# Substitutions in a nanobody against thiamine pyrophosphokinase

The starting design is a nanobody (VHH) that sits against thiamine pyrophosphokinase from Flammeovirga, mainly through its CDR2 and CDR3 loops.

Target sequence: MSSHHIVRDDQEPAVLVLHIDEANLEYIQSLLEWSPIVIAVEETLEKLLSMDIKVDWVLVRESYLEKARILMQNQVPYKLEILLHEELNDAFNWLKTEGHKAVNVILKEFSKEQESFFLKQDYLKTVVTFFENKRGIIAKQDKYEKWLKKGVSLLFKAERTENLNHTQGDIWEVKEDGMIIIDAQPPYFVFEYLT

Starting nanobody: QVQLVESGGSLVQPGGSLRLSCAASGRTSSLSSMGWFRQAPGKEREFVAAINLLAEFINYADSAKGRFTLSRDNTKNTVYLQMNSLKPDDTAVYYCAAKVPGRGRIGPDGMDYWGQGTQVTVSS

Predicted starting complex, target first:
């Protein structure tokens, strides 16, 4: 009787920190309470370390390698990879190679190119994004349902909704405490404004 | 601030199933996690399962994987622990716990709110 390797998919989502500032620090720290793998890039490594945040994976250009090693000299274990292409692409390939199934991505902005990248990848089970006080998830079915308190703001594009008032642009507000429904062609992002 | 009330603990035979529930009330919108711990006689309280509400991810202890399923009723701020294929080693008081954002790791010392516990006994 032959056996195959067993894939584990119960690991806490990694946290890919592409941007860190005063506005997102509390959110990052809340994620760290789960002791996730923390992935830093060249632009965030020093700030994360200055705040006594343990960094597990470092993704930097070759020209930054020696500085990264010096910055990391008092932390063991860690992993280091050279950035060959683009931070999202290389980080997601790294996650896939290491068998991770989920990630939180902390961003400065949310471009159309990044949106397309997240929506097209099909290896990670869960991708949660955060930028500008908005937490974004990918709806993978026609209907997205969630219980939310009255007054919560959401950002999404949709054909139909329930329990939501359109305010301006793609911004919506929860009418009453209870279930909201968003009806749109998957996959698409739904962002929740955090308070 | 947040009150947690467990229910569903009972006596069951080995191989049986049981569903625990935990209803949360009060300032529940500030929670970053809800889940279950357990404490067997003579042992330390240990993690069983919890939802990371920020990452939308459910974590299970190794002893629970494949047998227990945590789920959430979005309409009632209630989490459930469906326990299947129960073994005598699962005998314990099961505690609901919840956490608000703050410094500290998920664990027995890091949770902010606890229920009073519900007894689960697995014996023939």
């Amino acid at each position: 009787m032959s056996s195959h390797h067993i894939v584990r998919d119960d690991q806490e989502p990694a946290v890919l920190v592409l941007h860190i500032d005063e506005a997102n620090l509390e959110y990052i720290q809340s994620l760290l309470e789960w002791s996730p793998i923390v992935i830093a890039v060249e632009e965030t490594l020093e700030k994360l370390l200055s705040m006594d945040i343990k960094v597990d994976w470092v993704l930097v250009r070759e020209s930054y390698l020696e500085k990264a090693r010096i910055l990391m000299q008092n932390q063991v274990p860690y992993k280091l990879e050279i950035l060959l292409h683009e931070e999202l692409n290389d980080a997601f390939n790294w996650l896939k190679t290491e068998g991770h199934k989920a990630v939180n991505v902390i961003l400065k902005e949310f471009s159309k190119e990044q949106e397309s990248f997240f929506l097209k990848q099909d290896y990670l089970k869960t991708v949660v994004t955060f930028f500008e006080n908005k937490r974004g998830i990918i709806a993978k079915q026609d209907k997205y349902e969630k219980w939310l308190k009255k007054g919560v703001s959401l950002l999404f594009k949709a054909e139909r909704t329930e329990n939501l008032n359109h305010t301006q642009g793609d911004i919506w507000e929860v009418k009453e405490d209870g279930m909201i429904i968003i009806d749109a062609q998957p996959p698409y992002f739904v962002f929740e404004y955090l308070t | 601030q947040v009150q947690l009330v467990e229910s569903g603990g009972s006596l069951v035979q080995p191989g049986g199933s049981l569903r625990l529930s935990c209803a949360a009330s009060g300032r529940t919108s500030s929670l970053s996690s809800m889940g279950w711990f357990r404490q067997a006689p003579g042992k330390e309280r240990e993690f069983v399962a919890a939802i990371n509400l920020l990452a939308e991810f459910i974590n299970y202890a190794d002893s629970a994987k494949g047998r227990f399923t945590l789920s959430r009723d979005n309409t009632k701020n209630t989490v459930y622990l469906q326990m299947n294929s129960l073994k005598p080693d699962d005998t314990a008081v099961y505690y609901c716990a919840a956490k608000v954002p703050g410094r500290g790791r998920i664990g027995p010392d890091g949770m902010d709110y606890w229920g009073q516990g519900t007894q689960v006994t697995v014996s023939s």

Residues are numbered sequentially along each chain, without an antibody numbering scheme. The binder's S33, A50, N52, N59 and I106 surround the target's helical W34, and both asparagines hydrogen-bond to target E12. CDR3 holds target E33 through backbone hydrogen bonds and a salt bridge from K99. In CDR2, L54 rests on target Y27, S30 and L31, while E56 pairs with target R135.

All structures and outcomes here are computed predictions about the interface, untested by experiment. Substitutions always refer to the binder.

1. What does R103K/I106A do, given that R103 makes a backbone hydrogen bond to target E33, while I106 bonds to E33's backbone and lies against W34? It brings a predicted loss, so the starting design stays. A106 keeps both interactions, but K103 only grazes E33. A looser hold on E33 or less hydrophobic cover for W34 could be responsible.

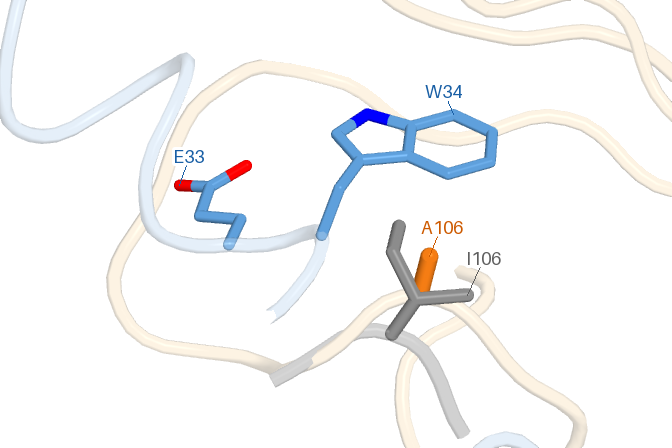
I106A beside target E33 and W34, with the old side chain in gray, the new one in orange and target residues in blue. Throughout, dashed lines are the polar contacts of just the one model drawn; the text goes by what most predictions agree on, which may be fewer bonds.

2. How does F57H fare, where the phenylalanine lies along target D10, Q11, E12 and P13 and reaches target A102? The result is a predicted gain, and this mutant becomes the best design so far. H57 gives up A102, keeps the other contacts and adds a hydrogen bond to Q11's backbone; binder R105 also settles against target E33. A ring that can hydrogen-bond probably suits this polar loop better than a purely hydrophobic one.

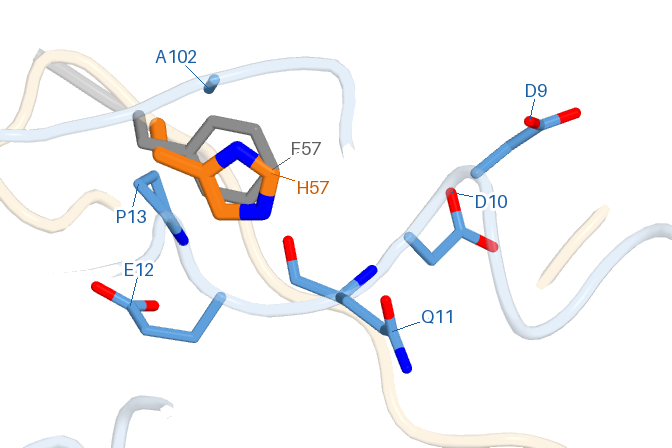
F57H with target D9, D10, Q11, E12, P13 and A102.

3. What follows from N52G/H57F, which replaces the asparagine touching target E12 and W34 and the histidine bonded to target Q11? A large predicted loss follows, and both substitutions are dropped. The mutant cannot be placed reliably on the target. Since the starting design sits well with F57, the missing N52 side chain is the likelier cause, though it is not tested alone here.

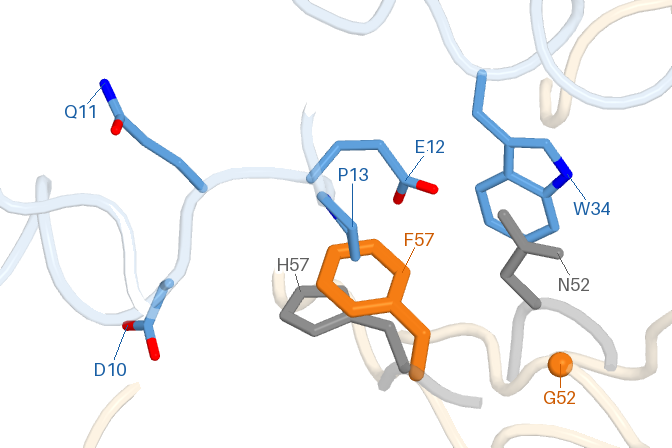
N52G/H57F overlaid on the earlier design's pose, with target D10, Q11, E12, P13 and W34.

4. A50 touches target W34, and G104 makes a backbone hydrogen bond to target E33; what comes of A50N/G104S? The pair gives a predicted loss and is set aside. N50 still meets W34, but S104 has no stable contact. Binder N59 and K99 lose their packing against W34 and E33, and K65 loses its salt bridge to target D10. New contacts with target R135 apparently cannot offset this loosening.

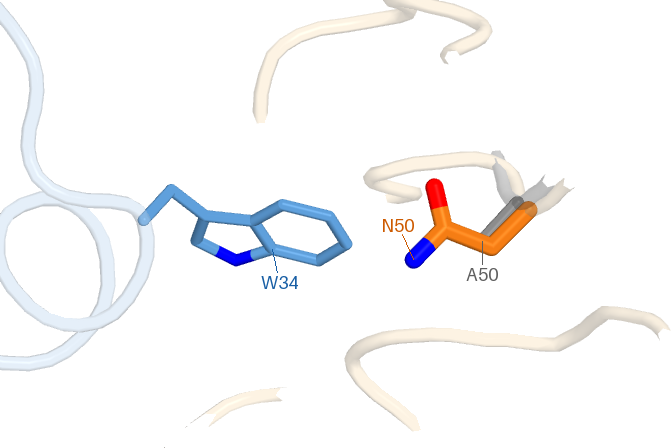
A50N beside target W34.

5. What is the effect of L54I/I106Y, when L54 touches target Y27 and L31 and makes a backbone hydrogen bond to R135, and I106 meets target E33 and W34? The predicted loss is large, and the F57H design remains the best so far. No dependable pose emerges. Branching near the backbone at 54 or a bulky ring at 106 might disturb the fit.

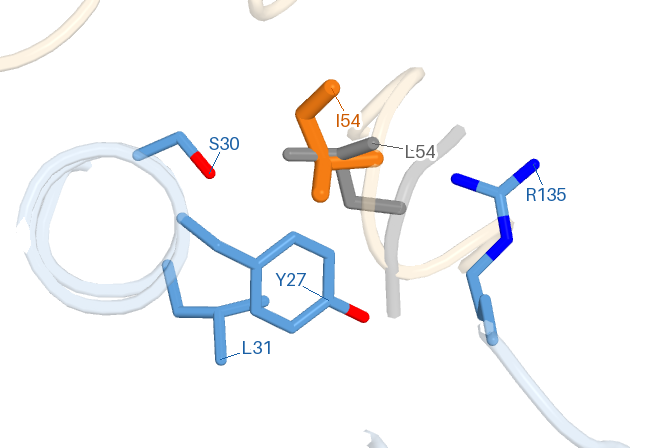
L54I with target Y27, S30, L31 and R135.

6. How does A50Y/A55I turn out, replacing alanines that touch target W34 and P13, respectively? It is discarded after a large predicted loss. The nanobody's position becomes uncertain, so new contacts cannot be read. Both substitutions add bulk where the chains already meet, which suggests crowding at one site or both.

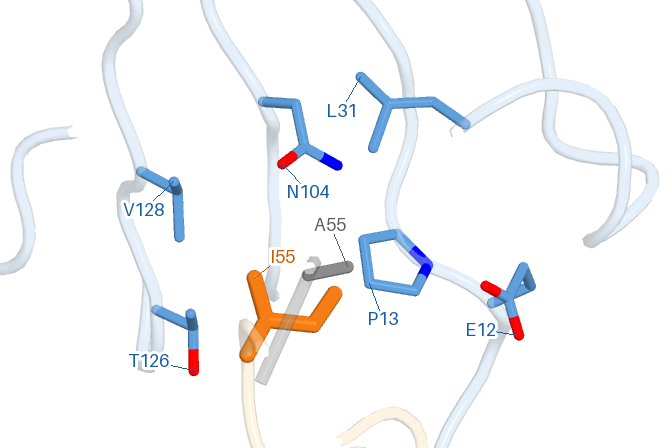
A55I among target E12, P13, L31, N104, T126 and V128.

7. Does S29N/D112N matter, when neither original residue keeps a steady hold on the target? It yields a predicted gain, and both substitutions join F57H in the best design so far. N29 now touches target K149, and binder N74 forms a backbone-to-backbone hydrogen bond with target W147. N112 has no lasting contact. The added contacts may explain the gain, but removing a negative charge at 112 could also contribute.

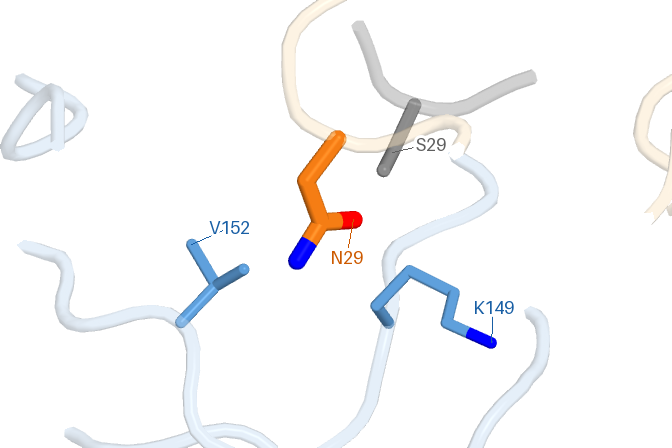
S29N near target K149 and V152.

8. What happens with R103D, at the arginine that makes a backbone hydrogen bond to target E33? A large predicted loss results, so R103 stays. The mutant finds no well-defined placement. Aspartate puts a negative charge near E33, and repulsion plausibly unsettles the CDR3 loop.

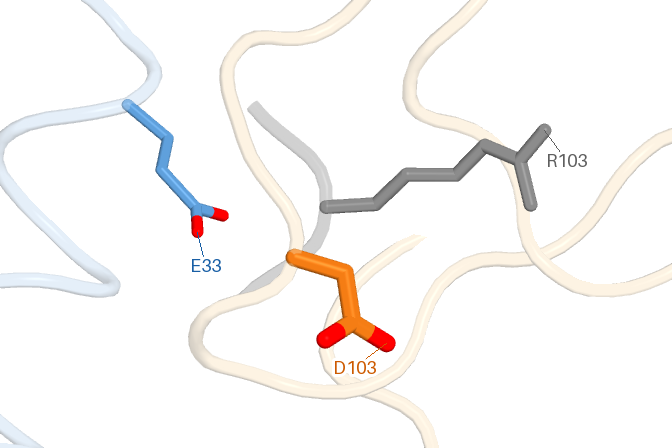
R103D beside target E33.

9. What does S32T change, where the serine only brushes target W34? The prediction is about level, and the substitution is not carried forward. T32 likewise just skims W34, so this marginal position seems to have room for a methyl group. Binder P101 and G104 lose contacts with target S30 and E33, at little apparent cost.

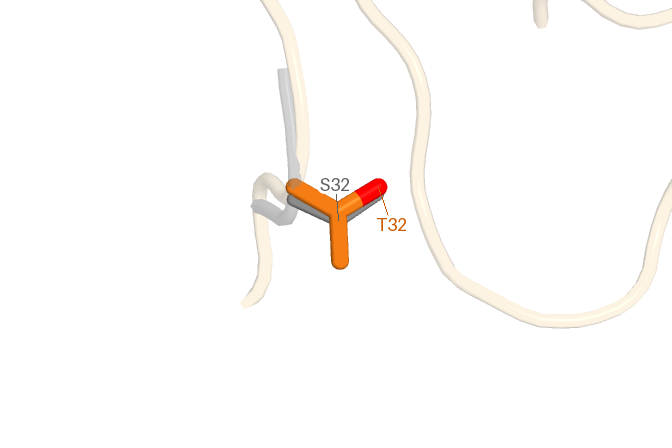
S32T, with no target residue near enough to be drawn.

10. N29 rests against target K149, and G102 makes a backbone hydrogen bond to target E33; how does N29E/G102S do? It suffers a large predicted loss and is not kept. Glutamate might seem a natural partner for K149, but there is no trustworthy pose in which to check. Serine could alter the CDR3 turn, although the cause cannot be assigned to either substitution.

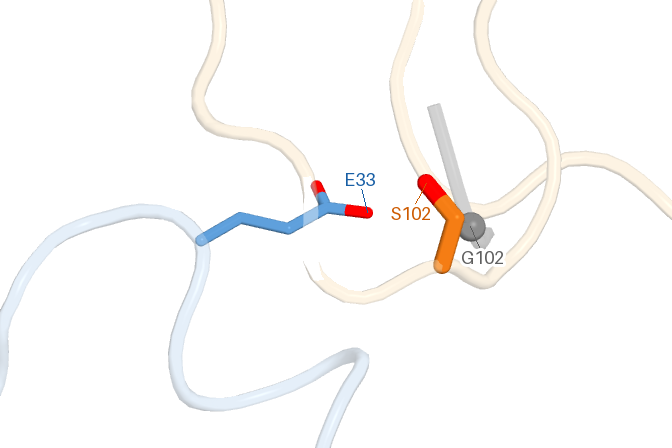
G102S beside target E33.

11. What does L54I do alone, with the leucine touching target Y27, S30 and L31 and making a backbone hydrogen bond to R135? The predicted loss is large, and leucine stays. I54 keeps Y27, L31 and R135 but leaves S30. Binder E56 also parts from target V128, and N74 loses its bond to target W147. Moving the side-chain branch toward the backbone probably shifts how the nanobody sits, which could also account for mutant 5.

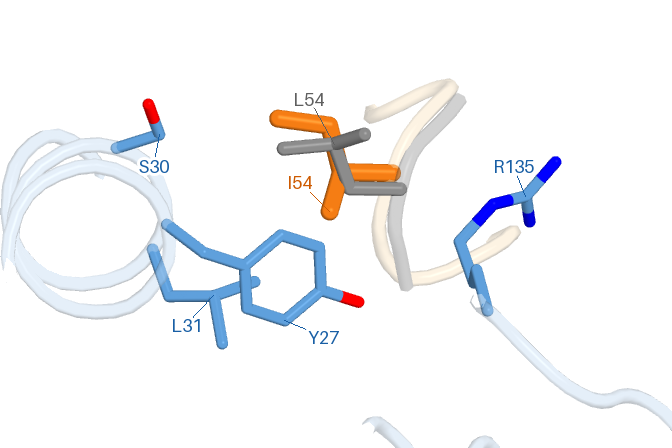
L54I against target Y27, S30, L31 and R135.

12. How does R103L fare, putting a hydrophobic residue in place of the arginine with its backbone bond to target E33? It gives a predicted loss and is left behind. L103 makes only glancing contact with E33, as K103 does in mutant 1. Because lysine keeps the positive charge yet also lacks the bond, local backbone geometry may matter more than that charge.

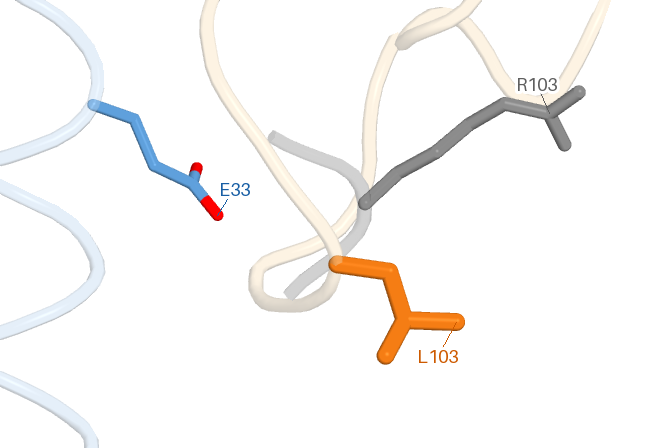
R103L beside target E33.

13. What comes of I51M/R103S, where I51 just skims target W34 and R103 has its backbone bond to target E33? A predicted gain makes this the best design so far. M51 remains marginal to W34, and S103 preserves the bond. Small, polar serine may suit the turn better than lysine, leucine or aspartate, but the contacts do not explain the gain, and M51 may contribute.

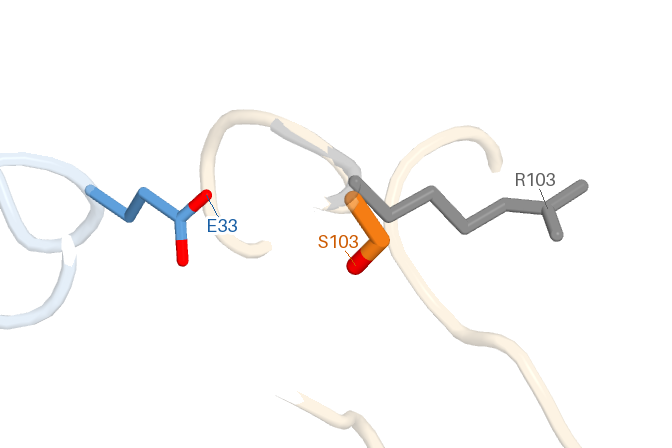
R103S beside target E33.

14. What does N52F do, replacing the asparagine that hydrogen-bonds to target E12 and lies against W34? It causes a large predicted loss, so N52 is retained. No reliable arrangement of the complex emerges. Phenylalanine cannot supply the side-chain hydrogen bond and may crowd W34. Together with mutant 3, this suggests that the site needs a compact polar side chain.

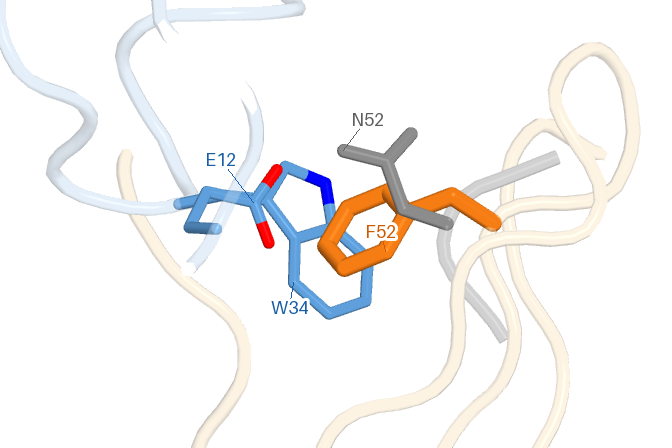
N52F overlaid on the earlier design's pose, with target E12 and W34.

15. How does G102R turn out, at the glycine with a backbone bond to target E33? The prediction is essentially unchanged, and glycine stays. R102 keeps that bond, reaches target E26 and Q29 and hydrogen-bonds to Q29, while binder P101 leaves target S30. These changes may cancel. Position 102 evidently need not be glycine, so losing glycine is unlikely to explain mutant 10 by itself.

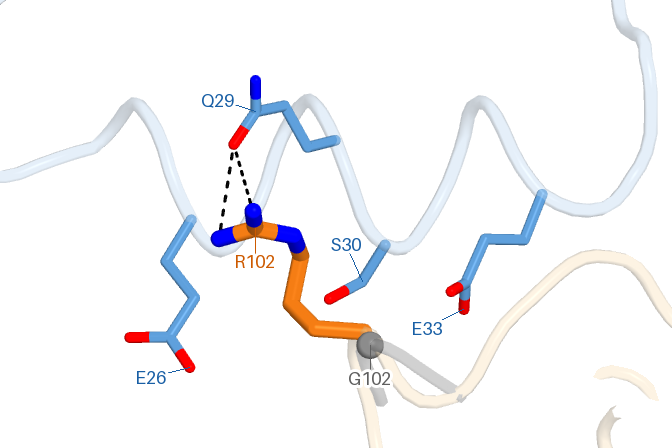
G102R with target E26, Q29, S30 and E33.

The best design overall is mutant 13, which carries S29N/I51M/F57H/R103S/D112N. It shows a large predicted gain over the start, and its interface is modelled with confidence.

Final nanobody: QVQLVESGGSLVQPGGSLRLSCAASGRTNSLSSMGWFRQAPGKEREFVAAMNLLAEHINYADSAKGRFTLSRDNTKNTVYLQMNSLKPDDTAVYYCAAKVPGSGRIGPDGMNYWGQGTQVTVSS

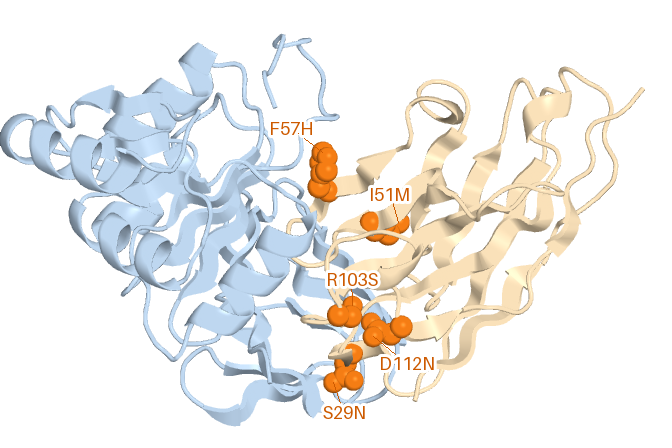
The whole final complex, with the target in pale blue, the binder in pale orange and side chains that differ from the start as orange spheres.

The predictions favor a binder that encloses target W34 and holds the neighboring E33. Small S33 and A50, polar N52 and N59, and hydrophobic I106 surround the tryptophan, with both asparagines bonding to target E12. Binder K99 supplies a positive charge for E33, while residues 102 to 104 and 106 make backbone hydrogen bonds to it. Serine or arginine at 103 preserves this arrangement, and 102 has room for arginine.

In CDR2, the predictions favor leucine at 54 against target Y27 and L31, and histidine at 57 along the polar loop around target Q11. Binder E56 and K65 pair with the opposite charges of target R135 and D10. Binder N29 and N74 extend the interface to target K149 and W147, although N29's benefit is seen only together with D112N.

The clearest things to avoid are isoleucine at 54, phenylalanine at 52, and aspartate or leucine at 103. Glycine at 52, larger residues at 50, 55 or 104, replacements for I106, and N29E/G102S also look unfavorable, but that evidence comes only from paired substitutions.